Minibinder variants against a FAS1-like dehydratase domain

The target is a FAS1-like dehydratase domain-containing protein, possibly represented here by a single domain. Its site combines an exposed strand edge, available for backbone pairing, with a largely hydrophobic surface of helices and loops.

Target sequence: MIGREYPPVELTIERERVEAFARAVGADPAQGVPPTFAAVYGLFATAPQLFQDAEAAVDVANLLHAEQEFEWSRHPEVGETVIAQGRIVSDQHRRGMRFLGFETTASGRGELFCRSKALFIIRGRQP

Starting binder, 92 residues: SFSFRARVEDDSVVVTIRDKNGKEQKFRIPYSELGVKELALPADPNPDFEKAYKSPDSKIFPIKDKDGKVVANVAVYKDGDKYFGLRYEIVQ

The predicted pose of the binder on its target:
Amino acid sequence: MIGREYPPVELTIERERVEAFARAVGADPAQGVPPTFAAVYGLFATAPQLFQDAEAAVDVANLLHAEQEFEWSRHPEVGETVIAQGRIVSDQHRRGMRFLGFETTASGRGELFCRSKALFIIRGRQP
Amino acid sequence: SFSFRARVEDDSVVVTIRDKNGKEQKFRIPYSELGVKELALPADPNPDFEKAYKSPDSKIFPIKDKDGKVVANVAVYKDGDKYFGLRYEIVQ
């Protein structure tokens, strides 16, 4: 499935959601959008497309989120419109486990500002 | 630019943080400190973060440098019979 791209997703960075996230992780919302809010506008915004892709056949019930990486040039601002796009960047099967790499890019105001990558391990099971 | 990486190992989560000056720090968080045996994605792609924060089974684990300054947080919460601990926050 390497190279499978999903349609871009558009979202606005909402103040209420940023504040709820900041409370959940113990961050001060007065210091702007928390860095790991990238999981919200990147991974969670795009991963439904991956999980709903019948050709990718991701068994979410047996999925382990083994690795998460983010790289930023900046964080988005509250009120900013973000374009997020996910793609499969690696897909390997070994010893009944699947190792799936999923990369998301996030852009705002015409600028790529965050690249993130998740590694998923999907454990095999008998039918 | 700066970066954050978290990797699940057999008995721990390893967090790597690189600041804007390129300085890299690594932290190891044993599963015994997280209170979990398995980390997974939430079933709901838009989790209710406020509900998760208020859950009696939720936990936030600060990661401190050698001077005691918090440099990141790891949030672990329960949804059903699984633990989901994949929200990481960098404290600058």

All structures and binding outcomes here are computed predictions, not measurements.

In the starting design, the binder's first strand pairs with target A66, Q68, F70 and W72. A long binder loop lies across target F44 and H65, while the binder's helix and sixth strand meet the surface around target F21, V25 and T36. Each step makes one mutation in the current lead, initially the starting design, and only a mutation that ranks higher is carried forward.

Step 1. F4L, in the binder's first strand, leaves predicted binding essentially unchanged, so F4 stays. Leucine keeps the backbone hydrogen bond to target F70 and the packing against target W72. It gives up packing on F70, which suggests that an aromatic ring is not essential here.

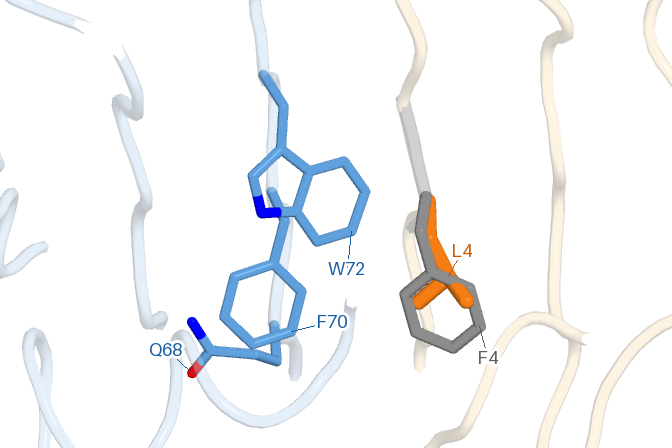
F4L, with the old side chain in gray, the new one in orange, and target Q68, F70 and W72 in blue. Only one of the repeated predictions is pictured each time, with dashes for its possible hydrogen bonds; the discussion ignores those that don't recur across predictions.

Step 2. F4I, at the same position, ranks lower. Phenylalanine rests against target F70 and W72, but the isoleucine variant cannot be placed reliably, so its contacts are unknown. Since leucine is tolerated, branching right beside the backbone may be a poor fit at this spot.

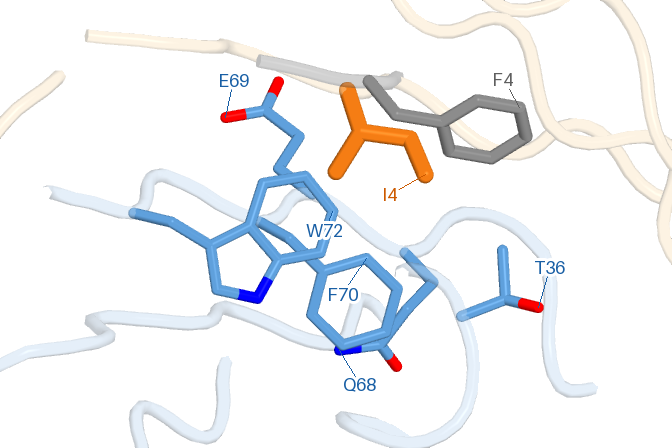
F4I beside target T36, F70 and W72.

Step 3. R87F, in the sixth strand, ranks far higher and becomes the current lead. Arginine has no stable target contact, whereas the phenylalanine backbone hydrogen-bonds to target T36. Binder F4, F49 and A75 also gain packing on target T36, A20 and V25, respectively. Replacing a charge with a hydrophobic ring may help the whole sheet settle against this nonpolar surface.

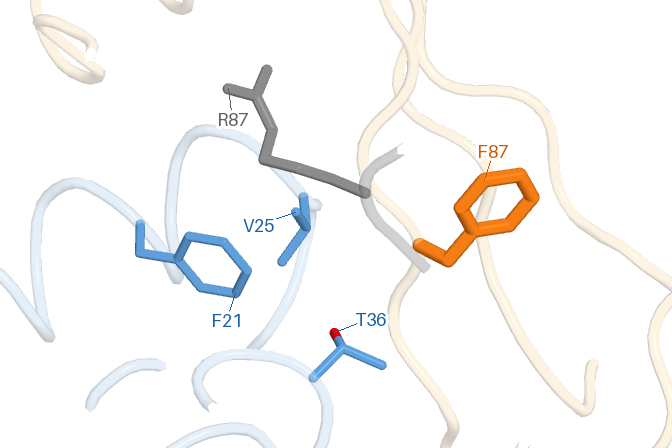
R87F with target F21, V25 and T36.

Step 4. With I60W, in the fourth strand, predicted affinity decreases. Isoleucine only grazes the target from R23 to G26, while tryptophan presses against V25 and G26. A salt bridge from binder R18 to target E71 disappears, so the bulky ring may gain its contacts by nudging the binder out of position.

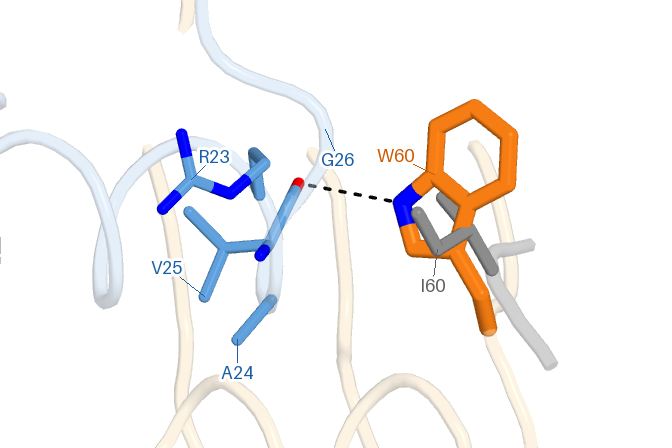
I60W next to target R23, A24, V25 and G26.

Step 5. E50D, in the binder's helix, ranks worse. Glutamate only brushes target A20 and R23 in the current lead, and the shorter aspartate forms a salt bridge with R23. Other contacts appear too, including a salt bridge from binder E38 to target R123. These gains do not explain the decline.

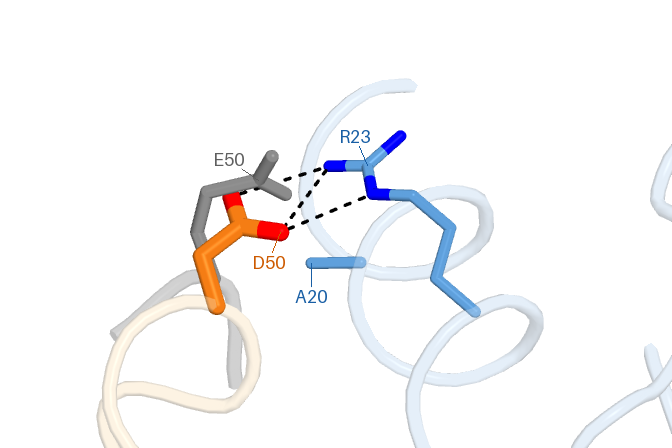
E50D near target A20 and R23.

Step 6. R5H, in the first strand, ranks about the same and is not kept. Both side chains lie against target E67 and E69, with histidine replacing the salt bridge to E67 by a hydrogen bond. Binder R18 also loses its salt bridge to target E71, so neither charge pair appears decisive.

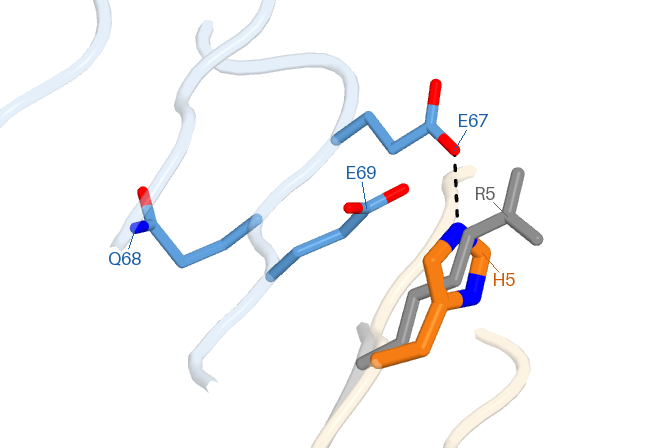
R5H alongside target E67, Q68 and E69.

Step 7. After S3I, also in the first strand, predicted affinity holds roughly level, and S3 stays. Serine touches target E71, and isoleucine reaches E69 as well. Binder R5 gains a salt bridge to target E69, but binder F4 stops packing against target F70, so the changes may offset each other.

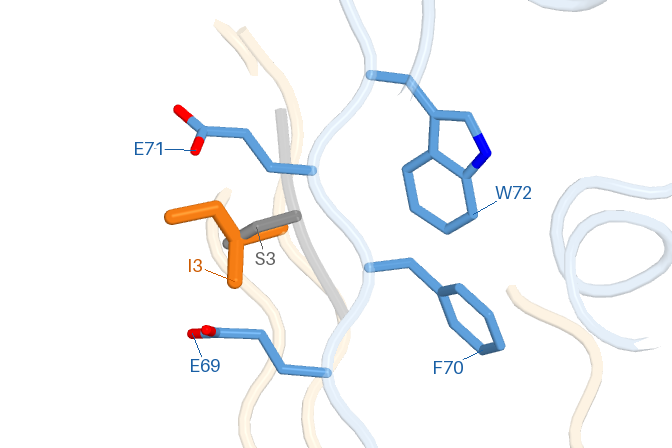
S3I opposite the target strand from E69 to W72.

Step 8. A52I, in the helix, greatly improves predicted binding and joins R87F in the current lead. Alanine makes no lasting contact, while the larger isoleucine reaches target A24. In the binder's long loop, L41 and P42 gain backbone hydrogen bonds to target H65, although N46 loses its bond to target R17. Filling a small hydrophobic gap plausibly seats both helix and loop better.

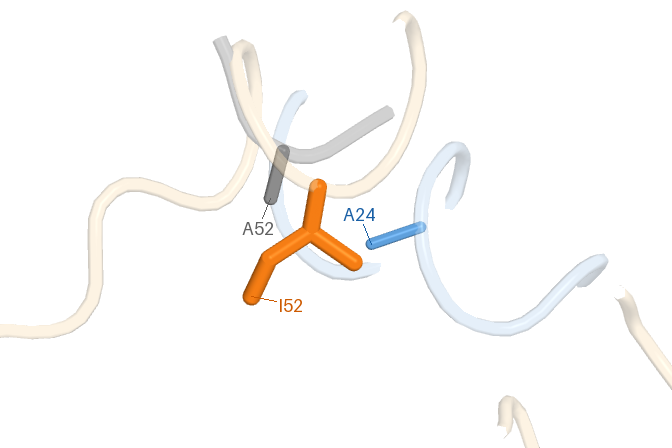
A52I and target A24.

Step 9. A6Q, in the first strand, makes the design far less likely to bind, by the model. Alanine pairs through its backbone with target Q68, but glutamine holds no steady contact and the binder shifts. Binder L41 also loses its backbone bond to target H65. A long polar side chain seems hard to accommodate within this strand pairing.

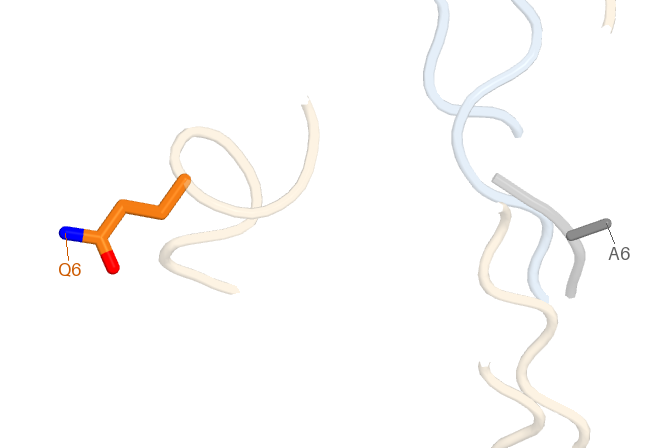
A6Q, with the old binder overlaid on the new pose and no target residue near enough to draw.

Step 10. L86F, in the sixth strand, ranks far lower. Leucine sits against target F21 and V25, whereas phenylalanine leaves both for target F44. The backbone bond between binder L41 and target H65 is lost as well. The ring probably does not fit the space that leucine fills.

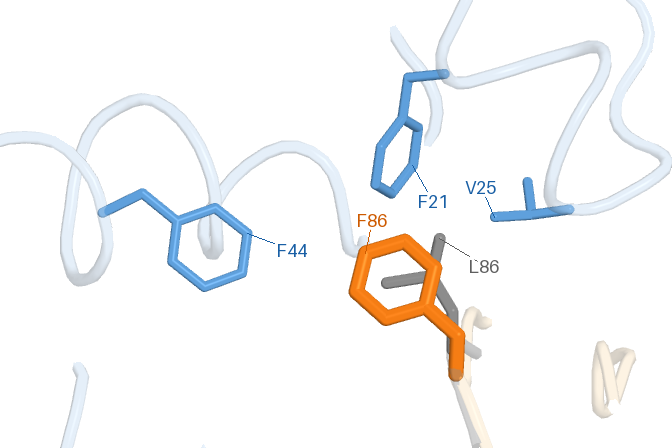
L86F among target F21, V25 and F44.

Step 11. F87D sharply reduces predicted binding. Aspartate still hydrogen-bonds to target T36 and touches V25, but binder F4 loses its packing on T36, and binder L41 loses its backbone bond to target H65. With both arginine and aspartate ranking far below phenylalanine, charge appears unwelcome here.

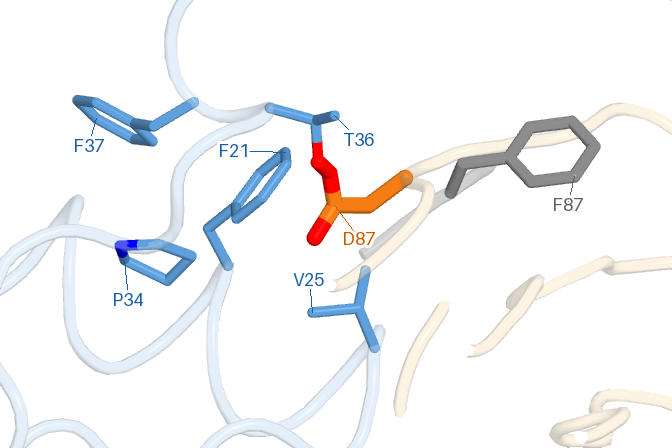
F87D with target F21, V25, P34, T36 and F37.

Step 12. A6L ranks lower than the current lead. Leucine preserves the backbone bond to target Q68, but binder R5 no longer rests on target E67, and binder L41 loses its backbone bond to target H65. The added bulk may disturb its neighbors even though position 6 stays paired.

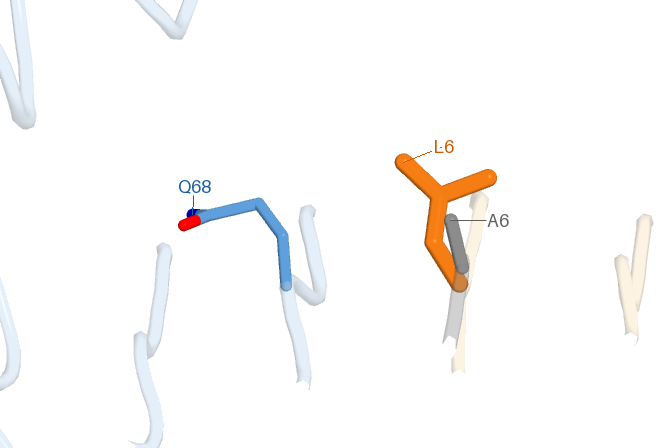
A6L across from target Q68.

Step 13. P42M, in the long loop, makes no clear difference to predicted affinity and is not carried forward. Methionine retains proline's contact with target F44 and its backbone bond to H65, and adds packing on target L43, F51, H65 and F120. The extra hydrophobic contact may be offset by the loss of proline's rigidity.

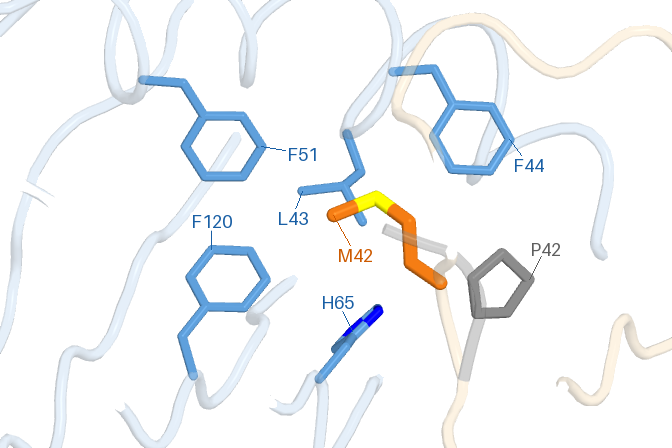
P42M amid target L43, F44, F51, H65 and F120.

Step 14. With F87W, the design is less likely to bind, by the model. Position 87 now only skims target T36, and binder Y88 takes over the backbone bond. Binder L86, Y88 and V91 lose packing on target F21, P34 and P35, respectively, suggesting that tryptophan is large enough to displace the strand.

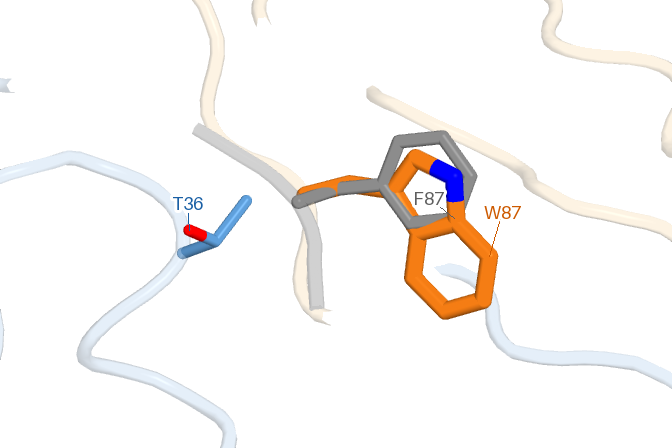
F87W near target T36.

Step 15. R7N, in the first strand, ranks far worse. Arginine lies against target E67 and forms a salt bridge with it, while the shorter, neutral asparagine finds no stable partner. The binder shifts: its F2 leaves target W72, and its V14 pairs with target A66 and Q68. Arginine may therefore help hold the original strand alignment.

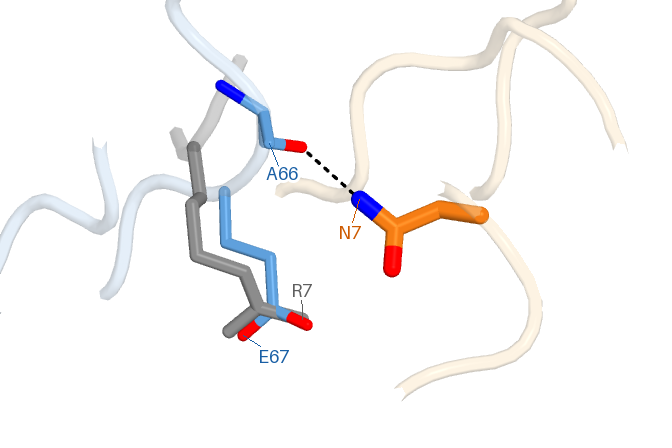
R7N with target A66 and E67, the old binder superposed on the new pose.

Step 16. A6I leaves predicted binding about the same, so A6 remains. The backbone bond to target Q68 persists and no other contacts change. Size alone thus cannot explain the glutamine and leucine results; isoleucine's preference for strand conformations may compensate for its bulk.

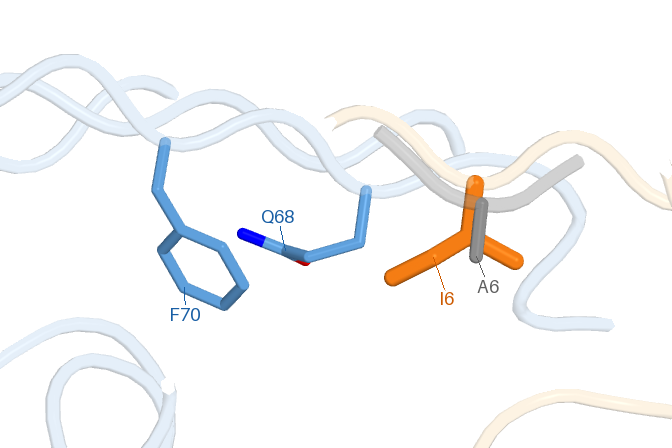
A6I beside target Q68 and F70.

Step 17. For L86V, predicted affinity decreases steeply. Valine touches target F21 and V25 just as leucine does, so the contacts do not account for the loss. Taken with L86F, the result suggests a space that valine underfills and phenylalanine overfills.

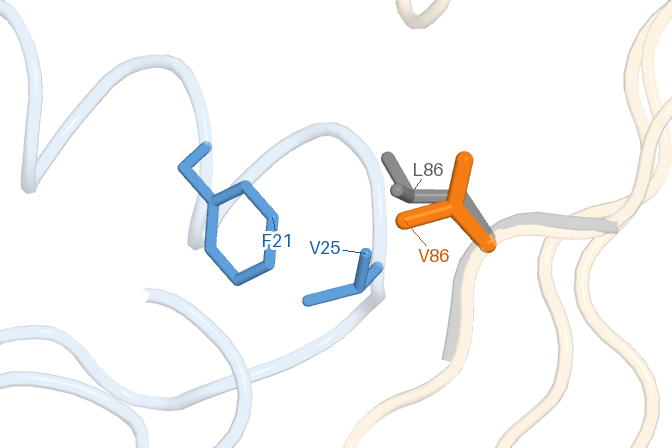
L86V with target F21 and V25.

Step 18. V91P, in the loop at the binder's C terminus, ranks higher and is kept. Both residues lie against target P35, so no new contact explains the gain. Proline may stiffen the tail in a shape that suits the target.

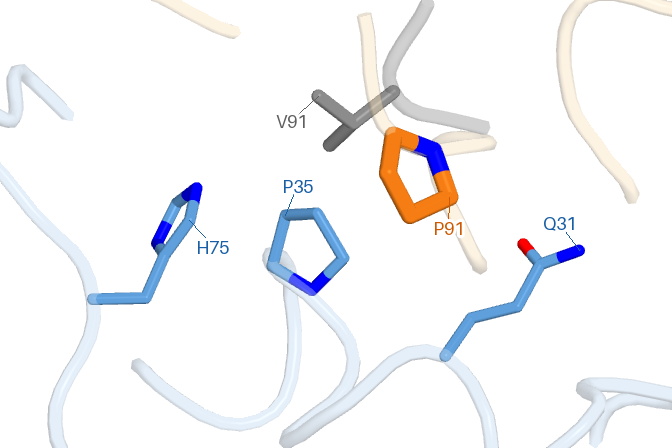
V91P near target Q31, P35 and H75.

The best design overall carries A52I, R87F and V91P. It ranks far higher than the start, and its interface is predicted with confidence.

Final sequence: SFSFRARVEDDSVVVTIRDKNGKEQKFRIPYSELGVKELALPADPNPDFEKIYKSPDSKIFPIKDKDGKVVANVAVYKDGDKYFGLFYEIPQ

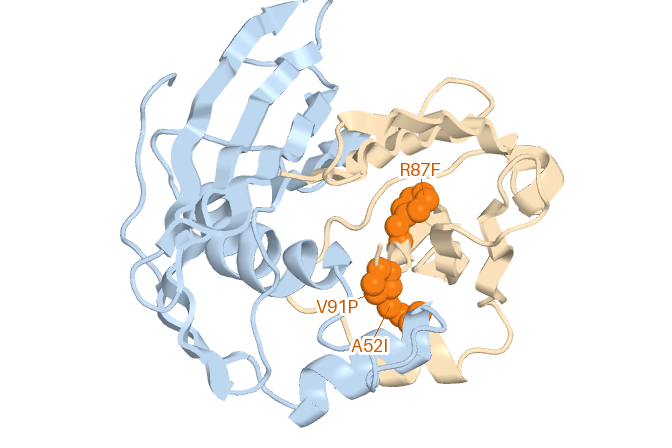
The final complex, with the target in pale blue, the binder in pale orange and the side chains changed from the start as orange spheres.

The predictions favor a binder that pairs a strand with the target's edge from A66 to W72, using the backbone of binder positions 2, 4, 6 and 8. Along that strand, they prefer phenylalanine or leucine to isoleucine at position 4, and alanine or isoleucine to leucine and especially glutamine at position 6. Arginine at position 7, facing target E67, fares far better than asparagine, while positions 3 and 5 tolerate the substitutions tried. Binder positions 41 and 42 add backbone bonds to target H65, with either proline or methionine acceptable at 42.

On the target's helical surface, the predictions favor closely fitted hydrophobic residues: binder I52 against target A24, binder L86 against target F21 and V25, and binder F87 with its backbone bonded to target T36. Proline at binder position 91 is preferred beside target P35. They disfavor charge at 87, tryptophan at 60 or 87, valine or phenylalanine at 86, and aspartate in place of glutamate at 50. Extra contacts alone do not reliably raise predicted affinity, which seems to depend more on side chains that fit while leaving the backbone pairing intact.